# A minibinder on the helical face of a phosphorelay protein

The binder covered a largely helical surface of a phosphorelay protein from Gammaproteobacteria, where leucine, methionine and tyrosine side chains lay between polar and charged groups and a stretch of small residues.

Target sequence: MNKNEQLDLNLLGDYLTNLGKPTLVKMIALYEQQVALYLQNIEQAIADESQSLWQEHCHKMKGAAGSVGLTQVHLLLVTLEKSTESFATKAAELDKLKSLNKKATAEFQQWLSK

Starting design, a minibinder of 71 residues: RKRFRRRYRYRFASPELRDQMLYLAELLKRILNEEGLVFDSPETAIDWLIEVSSPRFARRFFSHVEDLDEA

Structure prediction before any mutation:
Amino acid sequence: MNKNEQLDLNLLGDYLTNLGKPTLVKMIALYEQQVALYLQNIEQAIADESQSLWQEHCHKMKGAAGSVGLTQVHLLLVTLEKSTESFATKAAELDKLKSLNKKATAEFQQWLSK
Amino acid sequence: RKRFRRRYRYRFASPELRDQMLYLAELLKRILNEEGLVFDSPETAIDWLIEVSSPRFARRFFSHVEDLDEA
């Protein structure tokens, strides 16, 4: 892994070269808006005790995180999507996911500001 | 406004990379439409991305890319 394990710097470097910084600024802003909805839906799936809705929304967030190079968020979601743990355990994992996502997006923004 | 046509035939390297590229294509379609680049579908945004990217970038997502204008 490279120097920054939160970010896939090879992918993001290619994005920067091919798409430009203004596009990446908009990309991460849209990612944040979309995953806020996915996180609300995951929380609702826990409240409803619905394995199928949990899987659906984890799957969507997993694709989004992978597409913008948030490596650790993506890896956690690979595990969470397949999880059959209790919904109490899922709630604790959701808190970890929210914290990890905040850390990863902050590192993305810091990387862009350089 | 500039519109884009299908120019490439491609195969994704995996279903997971296909999902990631489709998400990226939808984001790019939204972003670039505000700048006057009109994509009728995510697939036309993918064609644009292949055209403007380096071969190294394309090989990340695709096991095969064929330029239909050169066939």

All structures and binding effects here were computed, and none is an experimental observation.

## Helix 1 and the flanking helix 3

The first round combined Y23N+F57I+R60W. Binder Y23 had rested on target A64 and S67, F57 on target D14 and Y15, and R60 on target L11, with a salt bridge to D8. With these replacements, the binder was predicted to grip the target far worse. No reliable complex emerged, and the blame could not be assigned to any one change.

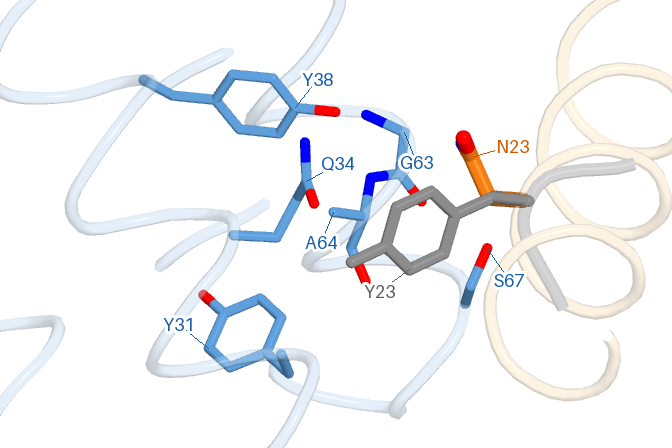
Y23N near target Y31, Q34, Y38, A64 and S67, with the old side chain gray, the new one orange and target residues blue. These views use one predicted model apiece and draw its polar contacts as dashes; the text goes by what most predictions agree on, which may be fewer bonds.

Binder R30 lay against target L30. Compared with the working design, still the starting sequence, R30M was predicted to leave binding essentially unchanged. Methionine kept the leucine contact, suggesting that the charge mattered little. Arginine stayed.

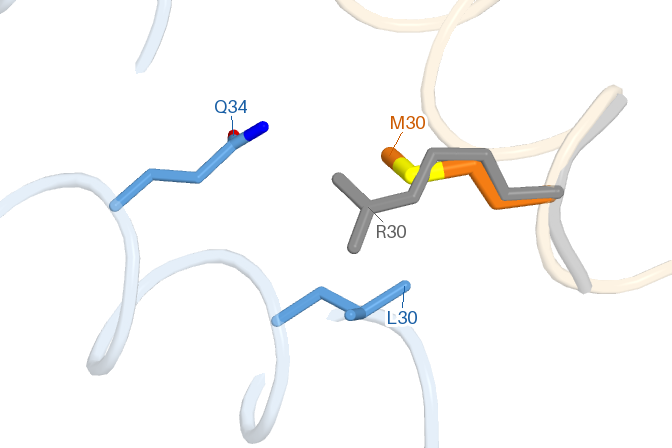
R30M beside target L30 and Q34.

I31D replaced a binder isoleucine nestled among target T23, K26, M27 and L30. The variant lost heavily on predicted affinity and was dropped. It could not be placed with confidence, probably because a carboxylate is costly to bury against methionine and leucine.

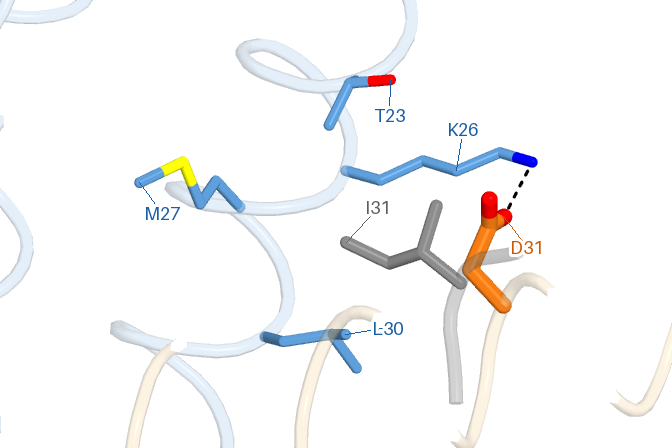
I31D among target T23, K26, M27 and L30.

R30T revisited the arginine on target L30. The binder was expected to bind about as tightly. Even the short threonine reached the leucine, so this contact seemed undemanding, and the working design stood.

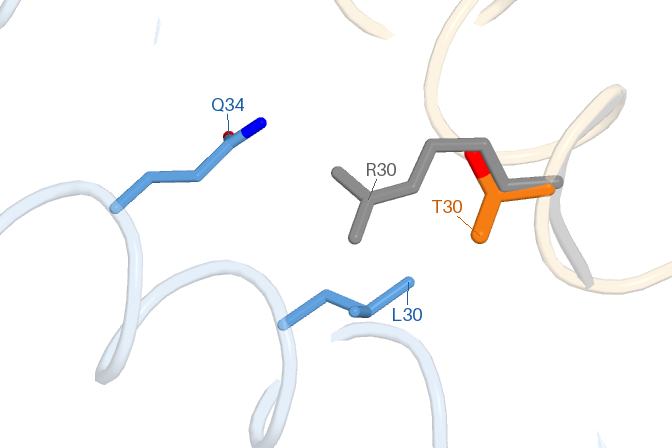
R30T beside target L30 and Q34.

Y23F removed the hydroxyl from the binder ring on target A64 and S67. Computed affinity increased, and this became the working design. The phenylalanine kept both contacts and added target Y31, Q34 and Y38, while binder Q20 picked up target G63. With no hydroxyl to accommodate, the ring may have settled more snugly.

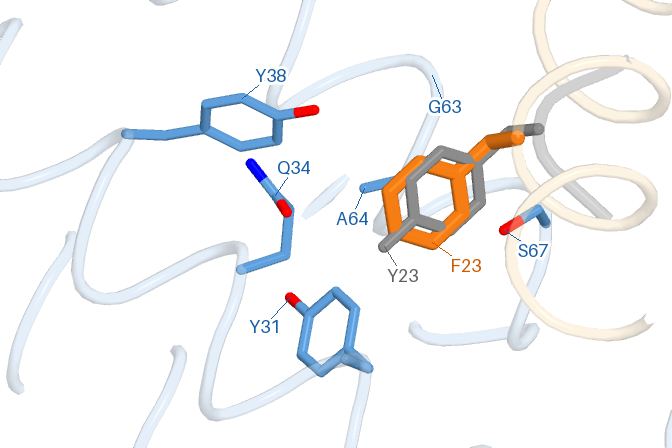
Y23F with target Y31, Q34, Y38, G63, A64 and S67.

## Around target D14 and N18, and along helix 1

Binder S54, in the loop before helix 3, made a backbone hydrogen bond to target N18. With S54D, the modelled grip was about the same, and serine stayed. The bond survived, as a main-chain contact can. Binder R56 lost its salt bridge to target D14, and binder R60 switched from target D8 to D14.

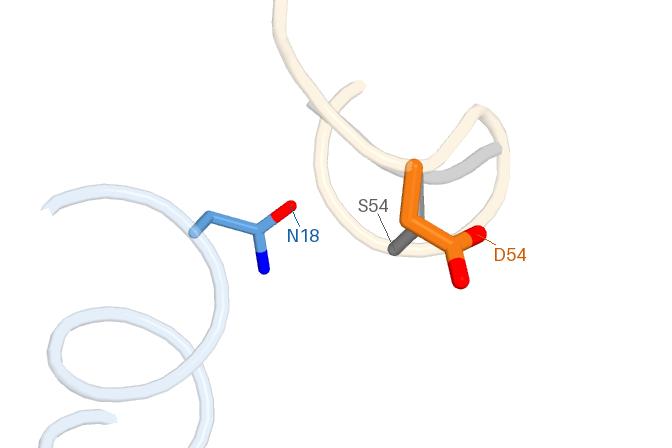
S54D next to target N18.

R56L replaced the helix 3 arginine paired with target D14. It was predicted to leave the binder about as good as the working design, and was not kept. Leucine found no lasting contact, so the salt bridge was probably worth little, as is common for exposed ion pairs.

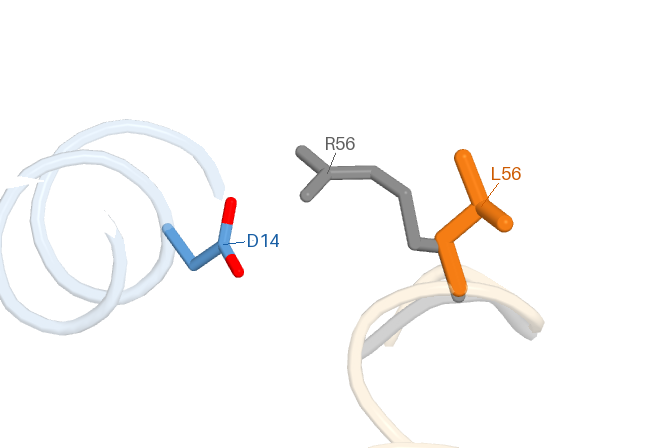
R56L next to target D14.

I31E changed the isoleucine that now sat on target K26, M27 and L30. Against the working design, the variant lost by a wide margin on predicted affinity. As with aspartate, no convincing complex formed; an extra methylene apparently did not make an acid acceptable on this nonpolar patch.

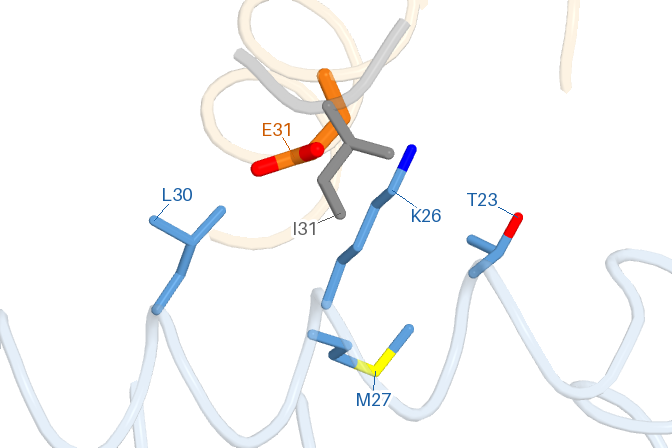
I31E among target T23, K26, M27 and L30.

Binder Q20 stretched across target G63, G66 and S67. With Q20S, binding was expected to be about as tight. Serine touched only S67, which suggested that the glycine contacts added little. Glutamine was retained.

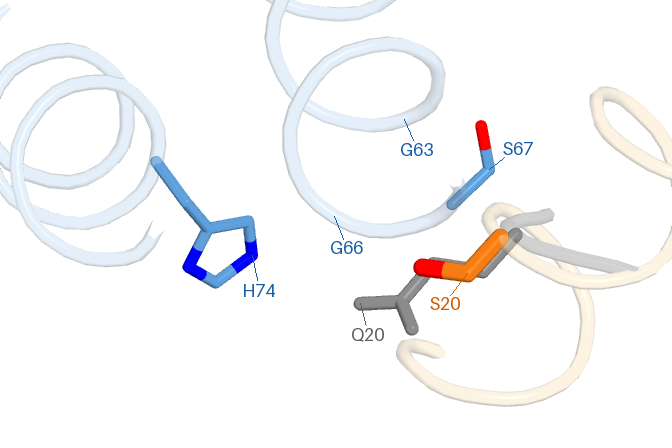
Q20S facing target G63, G66, S67 and H74.

F57L replaced the helix 3 ring then lying against target D14, Y15 and N18. Predicted affinity rose sharply, and the replacement was carried forward. Leucine touched the same residues, so the contacts alone did not explain the gain; perhaps the smaller side chain fitted with less strain.

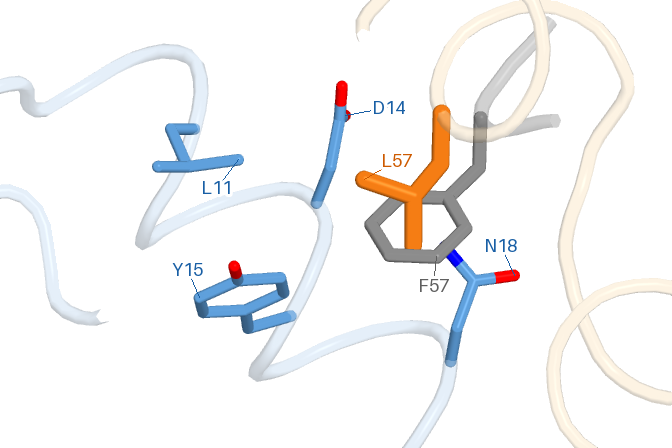
F57L against target L11, D14, Y15 and N18.

L57K then put a lysine into that seat on target D14, Y15 and N18. The modelled grip was far worse, and leucine stayed. Lysine only grazed target T17 and N18, and the binder lost both the S54 bond to N18 and the R56 bridge to D14. A compact hydrophobe here probably helped hold its neighbours in place.

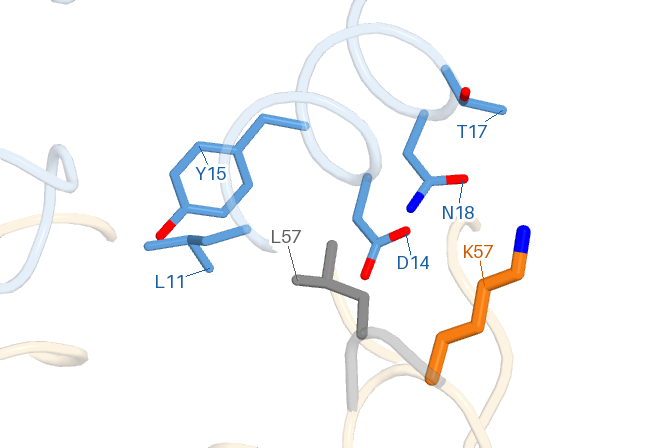
L57K near target L11, D14, Y15, T17 and N18.

## The polar edges and the helix 2 contact

Binder E16, on helix 1, formed a salt bridge with target K62 at this stage. E16D was predicted to make no real difference and was set aside. Aspartate hydrogen-bonded to target H74 instead, and binder I31 regained target T23. One polar partner seemed as good as the other.

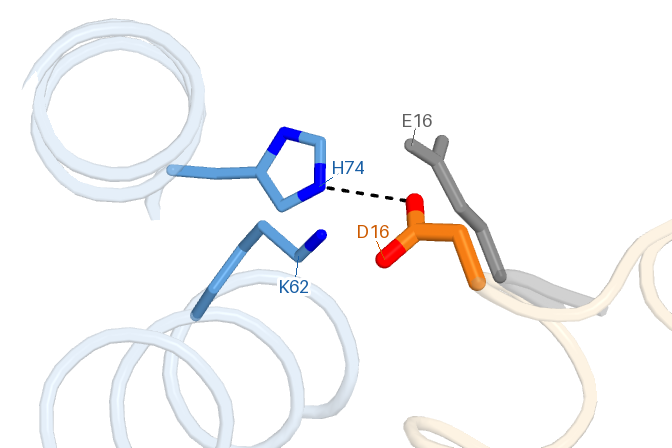
E16D with target K62 and H74.

L49F enlarged a helix 2 residue that by now only brushed target L19. The variant won on predicted affinity and became the working design. Phenylalanine pressed against both target Y15 and L19, although binder F23 let go of target S67. The ring likely filled space that leucine had left open.

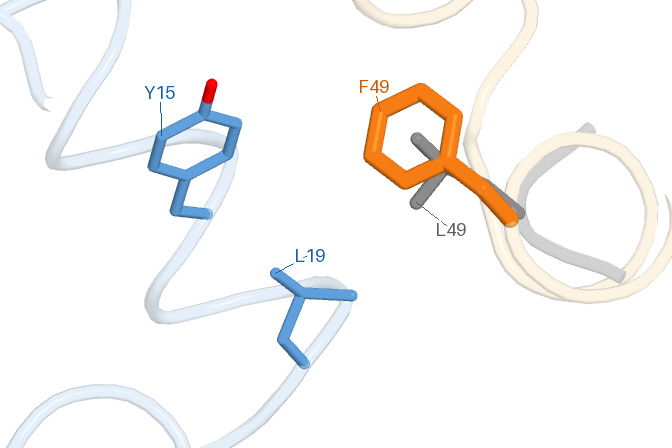
L49F beside target Y15 and L19.

S54D was tried again, now alongside L57 and F49, with the serine backbone still bonded to target N18. The binder was expected to bind much less tightly, so serine remained. The backbone bond persisted and binder F23 recovered target S67, but binder F49 lost target Y15. The loop may have influenced how that ring sat, an effect that would depend on the surrounding sequence.

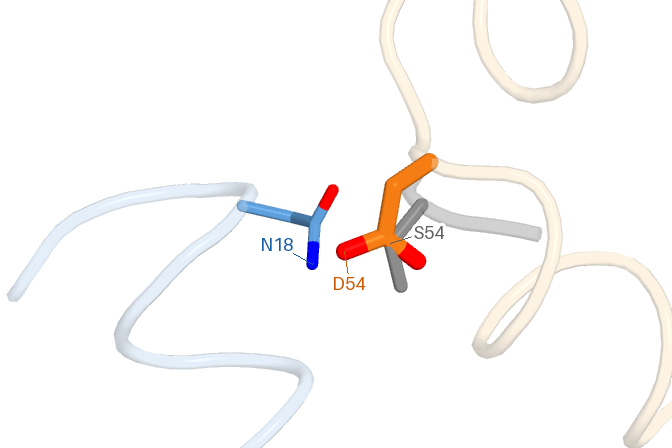
S54D next to target N18.

F49I exchanged the ring on target Y15 and L19 for a β-branched side chain. Computed affinity fell steeply against the working design. Isoleucine made no consistent contact; binder F61 also lost target Y15 and Q20 lost target G63, while F23 regained target S67. Taken with leucine, this suggested that the position needed reach as well as hydrophobicity.

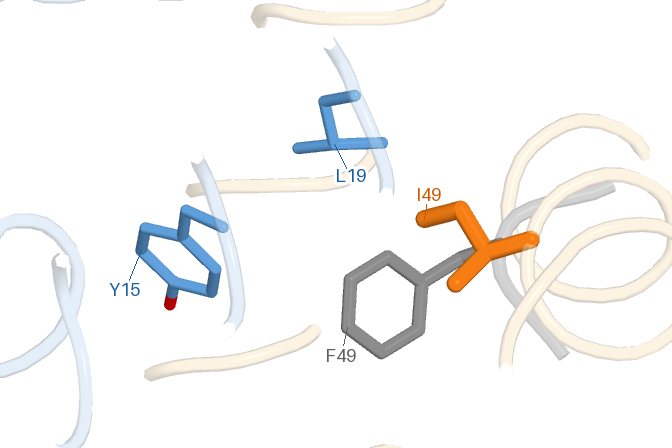
F49I beside target Y15 and L19.

E16D came up again, with the binder glutamate now hydrogen-bonded to target H74. The predicted grip was about the same. Aspartate made that bond too, so length seemed unimportant here, and glutamate stayed.

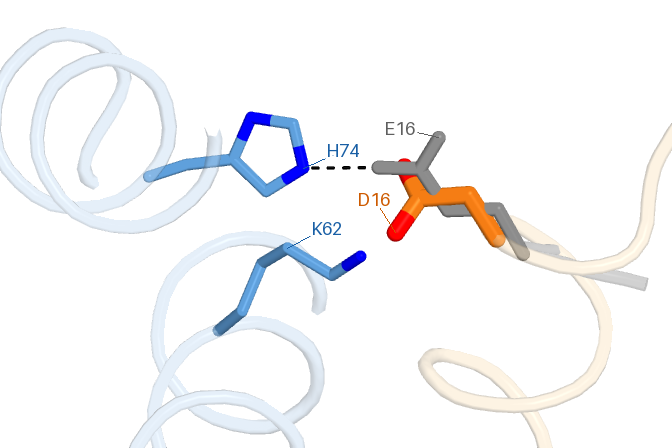
E16D with target K62 and H74.

The next round combined E26S+F39V+S54D. Neither binder E26, in helix 1, nor F39, in a loop, had a stable target contact, while S54 had its backbone bond to target N18. Together the replacements were predicted to make a better binder, and all were kept. S26 and V39 still made no regular contact, and D54 added another hydrogen bond to N18. That bond may have helped, but S54D alone had been neutral or very costly in the predictions, so the gain could only be credited to the combination.

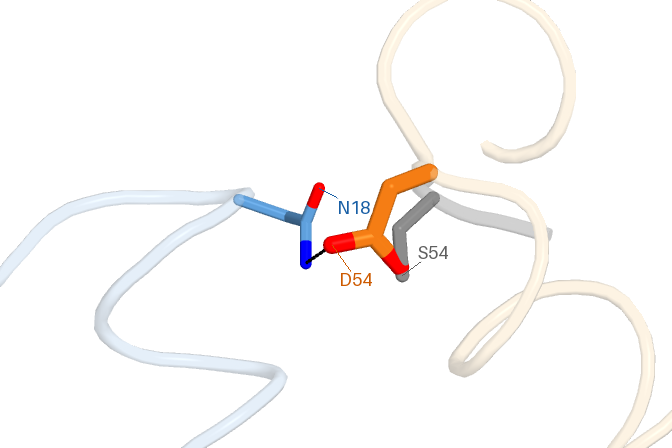
S54D, one of the combined replacements, next to target N18.

## The whole interface

The best design carried Y23F+E26S+F39V+L49F+S54D+F57L. It was predicted to bind far more tightly than the start, with a confidently modelled interface.

Final sequence: RKRFRRRYRYRFASPELRDQMLFLASLLKRILNEEGLVVDSPETAIDWFIEVSDPRLARRFFSHVEDLDEA

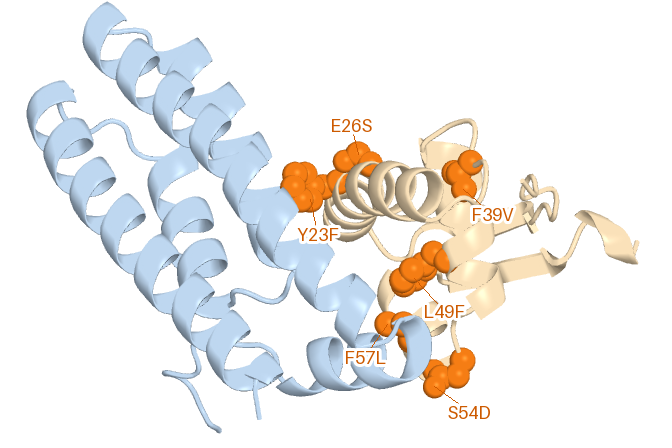
The final complex, with the target pale blue, the binder pale orange and side chains that differ from the start as orange spheres.

The predictions favored an interface carried by well-fitted hydrophobic side chains at binder positions 23, 31, 49 and 57. That meant phenylalanine at 23 against target Y31, Q34, Y38 and A64, and isoleucine at 31 on target K26, M27 and L30. Around target Y15, it meant phenylalanine at 49 but leucine at 57, so the preferred size depended on the site.

Binder positions 16, 20, 30 and 56 tolerated the replacements tried, even when a salt bridge disappeared. Aspartate at 54 was favored only in company with S26 and V39. The changes to avoid, by these predictions, were an acid at 31, lysine at 57 and a shorter aliphatic side chain, especially isoleucine, at 49.